Client: The target is the phage head-tail joining protein domain-containing protein from Aureliella helgolandensis: MPNAPALTLQKLLWRTLLKTRGVLVTYKATGFLIAELKVVFTRPGEDQVDMSDNFSLVSKQWDVLIDPATLVNPAGTPIEPELGHAITKIDGTVYRVQSGDGSRNCWRWSDGLQTWRRTHTVID

The starting nanobody, numbered sequentially: DVQLVESGGGLVQPGGSLRLSCAASGRTSSSYAFGWFRQAPGKAREFVVAITGSGFILDAVSLEGRFTISRDNAKNTVYLQINSLRPEDTAVYYCASVPSGASALSDDPNYFDYWGQGTLVTVSS

Consultant: All structures, and all verdicts on binding, are computed rather than measured.

Client: The first mutant has phenylalanine in place of Leu58 and isoleucine in place of Leu105. In the nanobody's CDR2, Leu58 touches target Phe32; in CDR3, Leu105 touches target Leu33 and hydrogen-bonds to it, backbone to backbone.

Consultant: A predicted gain makes this the incumbent. Phe58 spans target Gly31, Phe32 and Leu33, perhaps covering more hydrophobic surface. Ile105 keeps only the backbone bond.

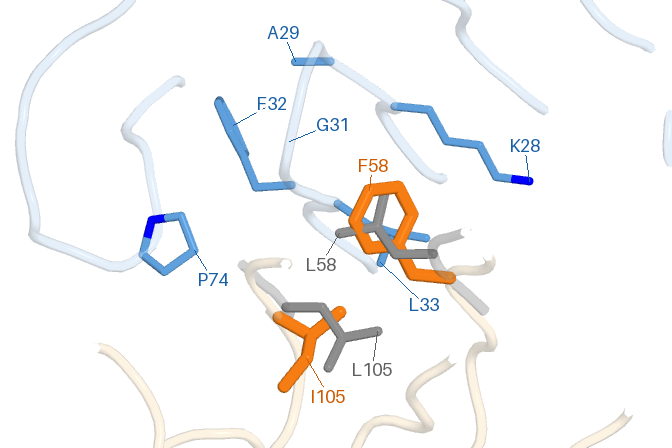
Phe58 and Ile105 near target Phe32 and Leu33, with old side chains gray, new ones orange and target residues blue. Only one of the repeated predictions is pictured each time, with dashes for its possible hydrogen bonds; a bond that most other predictions lack is treated as absent in the text.

Client: What about glycine in place of both Ser54, which grazes target Glu36, and Phe58, on that hydrophobic patch?

Consultant: The predicted loss is large, with no reliable binding pose. Glycine probably leaves the patch uncovered and loosens CDR2.

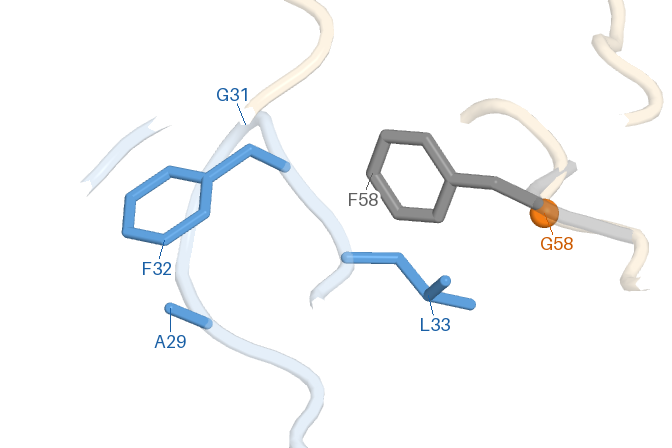
Gly58 overlaid on the incumbent's pose, near target Phe32 and Leu33.

Client: And leucine in place of Ile57, which brushes target Lys28 and Leu33, with asparagine in place of Phe58?

Consultant: Another large predicted loss, without a dependable pose. Polar asparagine may suit the patch poorly.

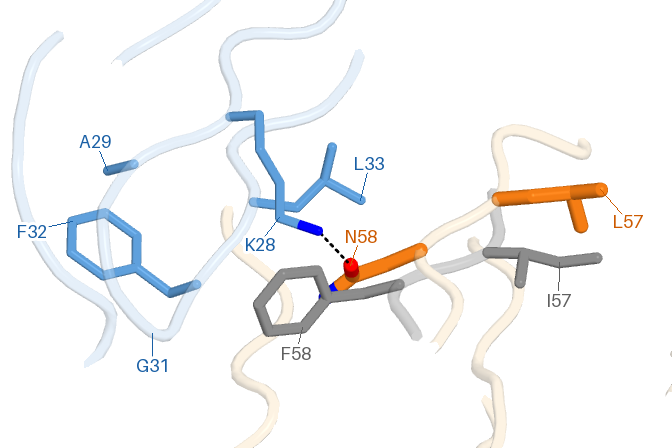
Leu57 and Asn58 near target Lys28, Phe32 and Leu33.

Client: Take threonine in place of Ile57, glutamate in place of Asp107 and leucine in place of Tyr111. Asp107 touches and backbone-bonds target Gly31; Tyr111 rests against target Pro74 and Ala75.

Consultant: Predicted binding falls steeply, and no pose is convincing. Losing an aromatic ring against proline could contribute.

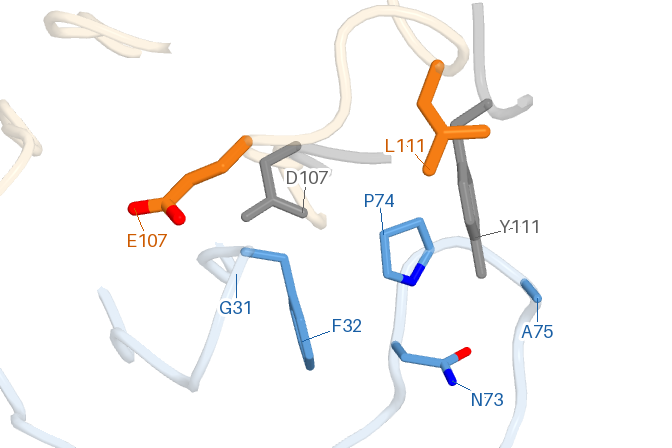
Glu107 and Leu111 near target Gly31 and Pro74.

Client: Now proline in place of Phe56, leucine in place of Phe58 and arginine in place of Ser103. Phe56 touches target Ala35 and Glu36, while Ser103 bonds to Ala35's backbone and to Glu36.

Consultant: This becomes the incumbent, with a predicted gain. Pro56 meets target Thr26, Leu33 and Ala35; Leu58 meets Lys28, Phe32 and Leu33. Arg103 keeps the backbone bond and forms a salt bridge with Glu36. That charge pairing plausibly helps, as might proline stiffening CDR2.

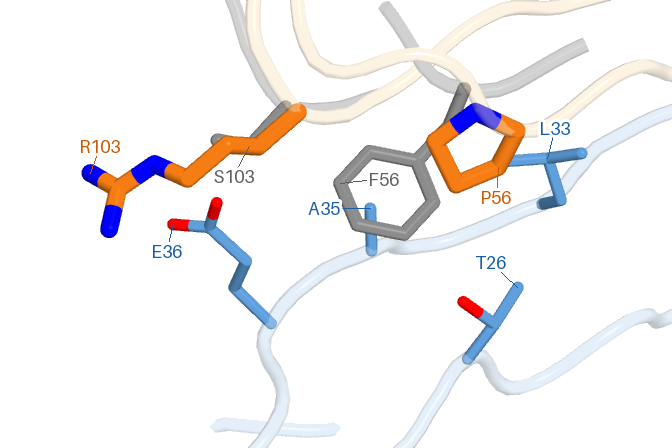
Arg103 and Pro56 near target Thr26, Ala35 and Glu36.

Client: How about isoleucine in place of Leu58, beside target Phe32, and histidine in place of Asp107, at target Gly31?

Consultant: The result is a large predicted loss. Ile58 still covers the patch and His107 keeps the backbone bond, so the contacts don't explain it.

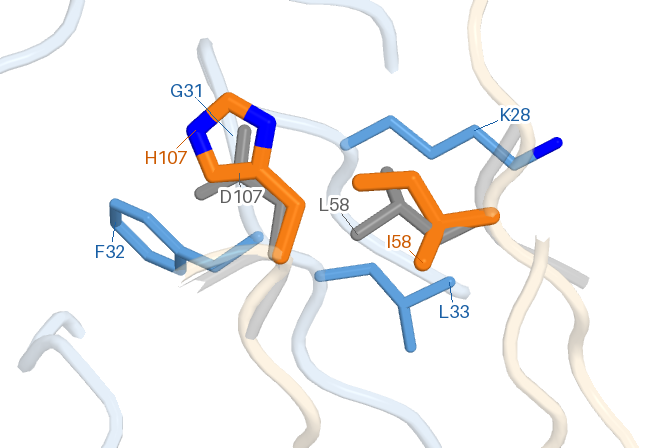
Ile58 and His107 near target Gly31, Phe32 and Leu33.

Client: Consider glycine in place of Leu58, leucine in place of Ile105, isoleucine in place of Ser106 and phenylalanine in place of Tyr111. The first two old residues touch target Leu33, the others target Pro74.

Consultant: No trustworthy pose emerges, and the predicted loss is large. Glycine at 58 is again a suspect.

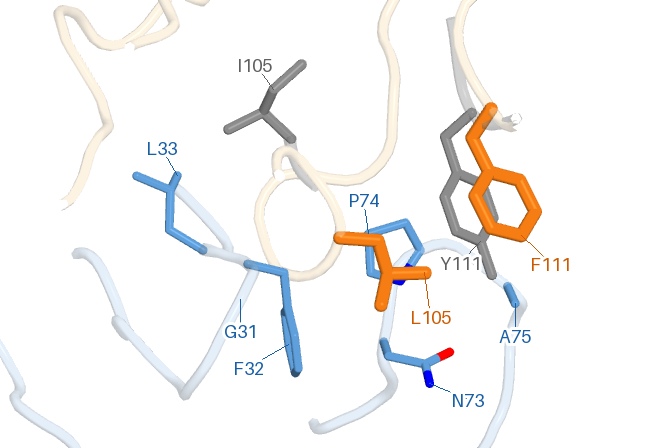
Leu105 and Phe111 overlaid on the incumbent's pose, near target Leu33 and Pro74.

Client: What of phenylalanine in place of Pro56, serine in place of Arg103 and methionine in place of Ile105? The old residues touch target Thr26, Glu36 and Leu33 respectively.

Consultant: That brings a predicted loss. Met105 preserves the Leu33 contacts, but Phe56 misses Thr26 and Ser103 cannot form the salt bridge; either might matter.

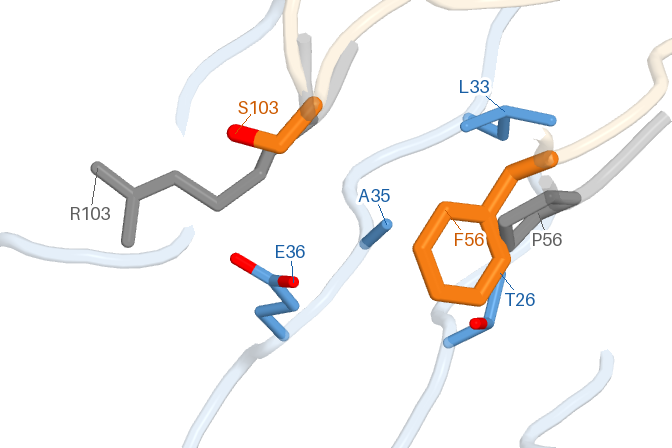
Ser103 and Phe56 near target Thr26, Ala35 and Glu36.

Client: Suppose we have arginine in place of Ser54, asparagine in place of Leu58, lysine in place of Ser106 and leucine in place of Tyr111. Ser54 skims target Ala35 and Glu36, Leu58 covers the patch, and the others touch target Pro74.

Consultant: A heavy predicted loss follows, with no settled pose. Hydrophobic contact probably suffers at both Phe32 and Pro74.

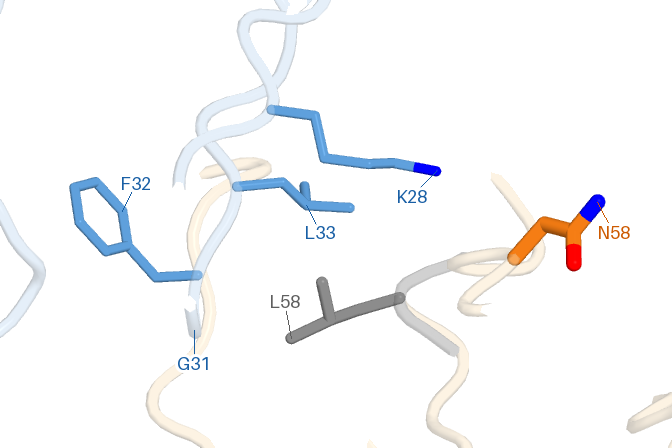
Asn58 overlaid on the incumbent's pose, near target Phe32 and Leu33.

Client: And phenylalanine in place of Pro56, which touches target Thr26, Leu33 and Ala35, with asparagine in place of Tyr111, against target Pro74?

Consultant: The predicted loss is large. Phe56 lets go of Leu33 and Asn111 hardly reaches Pro74, suggesting weaker packing at both sites.

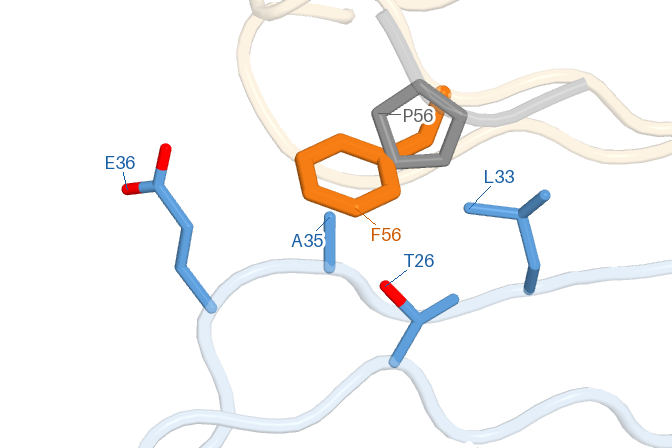
Phe56 near target Thr26, Leu33 and Ala35.

Client: What happens with aspartate in place of Ser106 and histidine in place of Tyr111, both neighbors of target Pro74?

Consultant: It comes out as a predicted loss. Asp106 adds target Phe32, but His111 only grazes Pro74, and Arg103's backbone bond to target Ala35 disappears. The nanobody may sit less snugly.

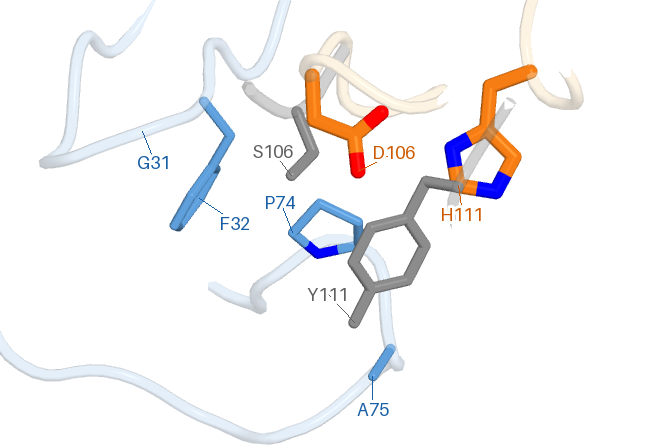
Asp106 and His111 near target Phe32 and Pro74.

Client: Take valine in place of Ile57, aspartate in place of Leu58, methionine in place of Ile105 and serine in place of Asp107. Leu58 covers the patch; the others bond through their backbones to target Lys28, Leu33 and Gly31 respectively.

Consultant: The prediction is a severe loss, with no credible pose. Burying aspartate's charge against target Phe32 would likely be costly.

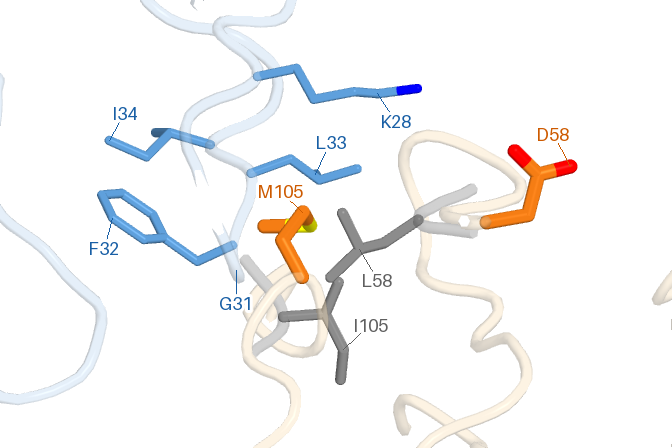
Met105 and Asp58 overlaid on the incumbent's pose, near target Phe32 and Leu33.

Client: How about alanine in place of Pro56, methionine in place of Leu58, arginine in place of Asp107 and isoleucine in place of Tyr111? The old residues meet target Thr26, Phe32, Gly31 and Pro74 respectively.

Consultant: Expect a large predicted loss. Met58 holds Phe32, but Ala56 and Arg107 retain only glancing contact, Ile111 leaves the target, and the backbone bonds to Gly31 and Ala35 vanish. CDR3 seems to slip out of position.

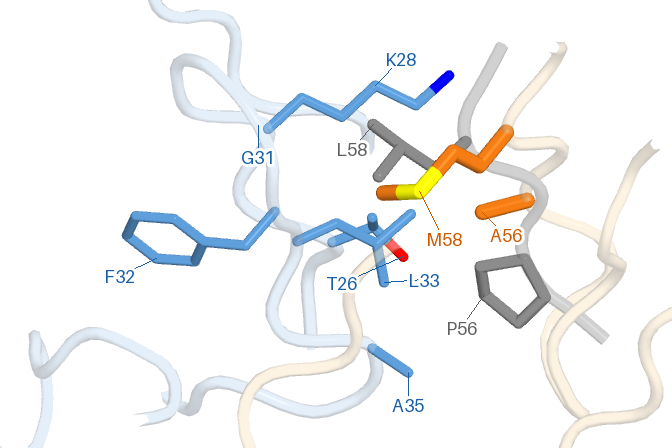
Met58 and Ala56 near target Thr26, Phe32 and Leu33.

Client: Now glycine in place of Ser54, glutamate in place of both Arg103 and Asp107, and arginine in place of Tyr111. Ser54 brushes target Glu36 and Arg103 pairs with it; Asp107 meets target Gly31, and Tyr111 target Pro74.

Consultant: Together they give a large predicted loss. Gly54 loses contact, Glu107 holds Gly31, and Arg111 bonds to Pro74's backbone. Glu103 keeps its backbone bond but forfeits the salt bridge, and may repel Glu36.

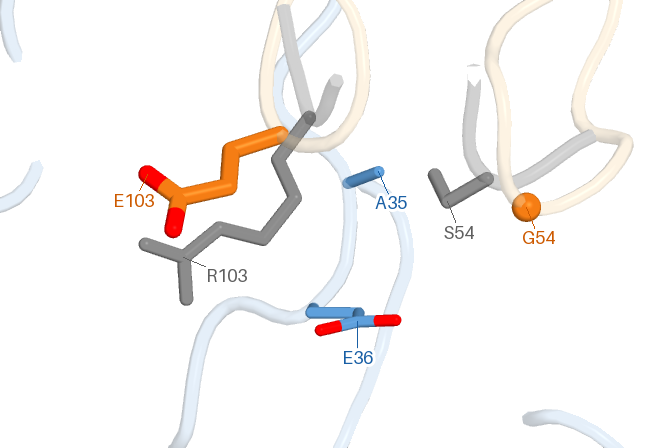
Glu103 and Gly54 near target Ala35 and Glu36.

Client: Consider leucine in place of Thr52, proline in place of Ile57, isoleucine in place of Ala104 and leucine in place of Ile105. Thr52 and Ala104 scarcely reach target Leu33; Ile57 backbone-bonds target Lys28, and Ile105 Leu33.

Consultant: With a predicted gain, this takes over as incumbent. Both backbone bonds persist, and Leu52 remains peripheral. Ile104 now contacts target Phe32, Ile34 and Pro74. Filling that hydrophobic space is a likely reason, though no mutant isolates it.

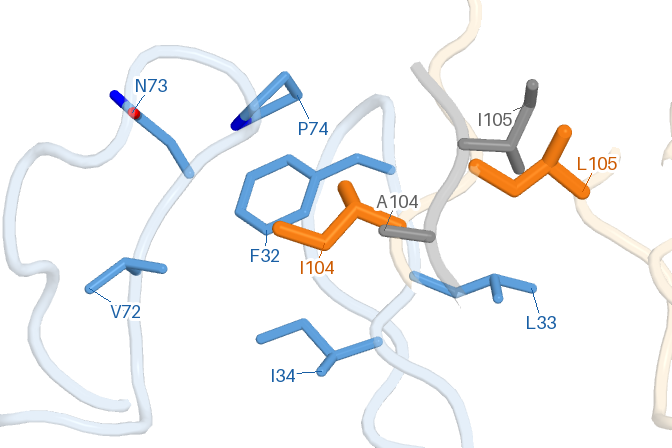
Leu105 and Ile104 near target Phe32, Leu33, Ile34 and Pro74.

Client: And threonine in place of Leu52, alanine in place of Gly101 and phenylalanine in place of Leu105? Leu52 skims target Leu33 and Ala35, Gly101 has no lasting contact, and Leu105 grips Leu33.

Consultant: The predicted loss is large. Thr52 touches Leu33, Ala101 stays clear, and Phe105 keeps leucine's contacts, so the contacts leave the cause unclear.

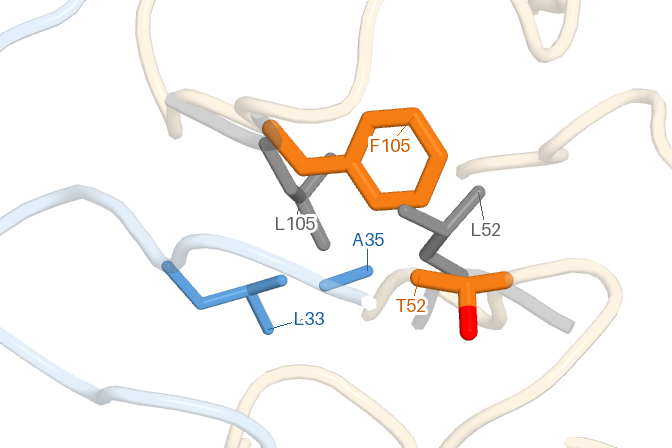
Phe105 and Thr52 near target Leu33 and Ala35.

Client: Which design is best overall?

Consultant: The incumbent, which differs from the start by Leu52, Pro56, Pro57, Arg103 and Ile104. It shows a large predicted gain over the start, with a moderately confident interface: DVQLVESGGGLVQPGGSLRLSCAASGRTSSSYAFGWFRQAPGKAREFVVAILGSGPPLDAVSLEGRFTISRDNAKNTVYLQINSLRPEDTAVYYCASVPSGARILSDDPNYFDYWGQGTLVTVSS

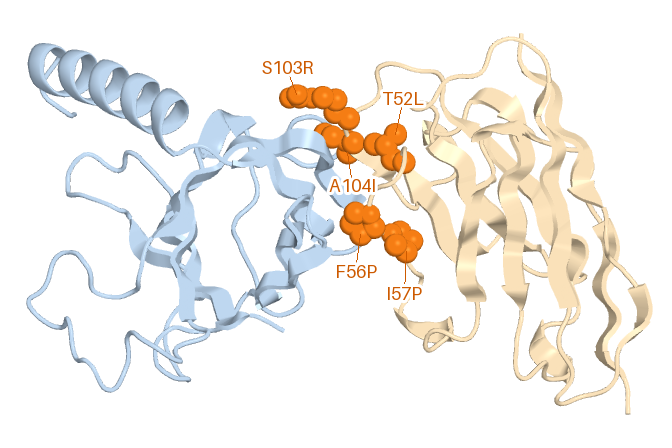
The final complex, target pale blue and nanobody pale orange, with side chains that differ from the start as orange spheres.

Client: What does this target want from a binder?

Consultant: The predictions favor backbone hydrogen bonds from nanobody positions 103, 105 and 107 to target Ala35, Leu33 and Gly31, and from 57 to Lys28. Around these they favor hydrophobic side chains: leucine or phenylalanine at 58 over target Phe32, isoleucine at 104 between Phe32, Ile34 and Pro74, and leucine or isoleucine at 105. Prolines suit 56 and 57, as does arginine at 103 near target Glu36, although its salt bridge is not established in the final model.

They argue against glycine or polar residues at 58, glutamate at 103, and replacing Ser106, Asp107 or Tyr111. Every mutant combines substitutions, so each individual preference remains an inference.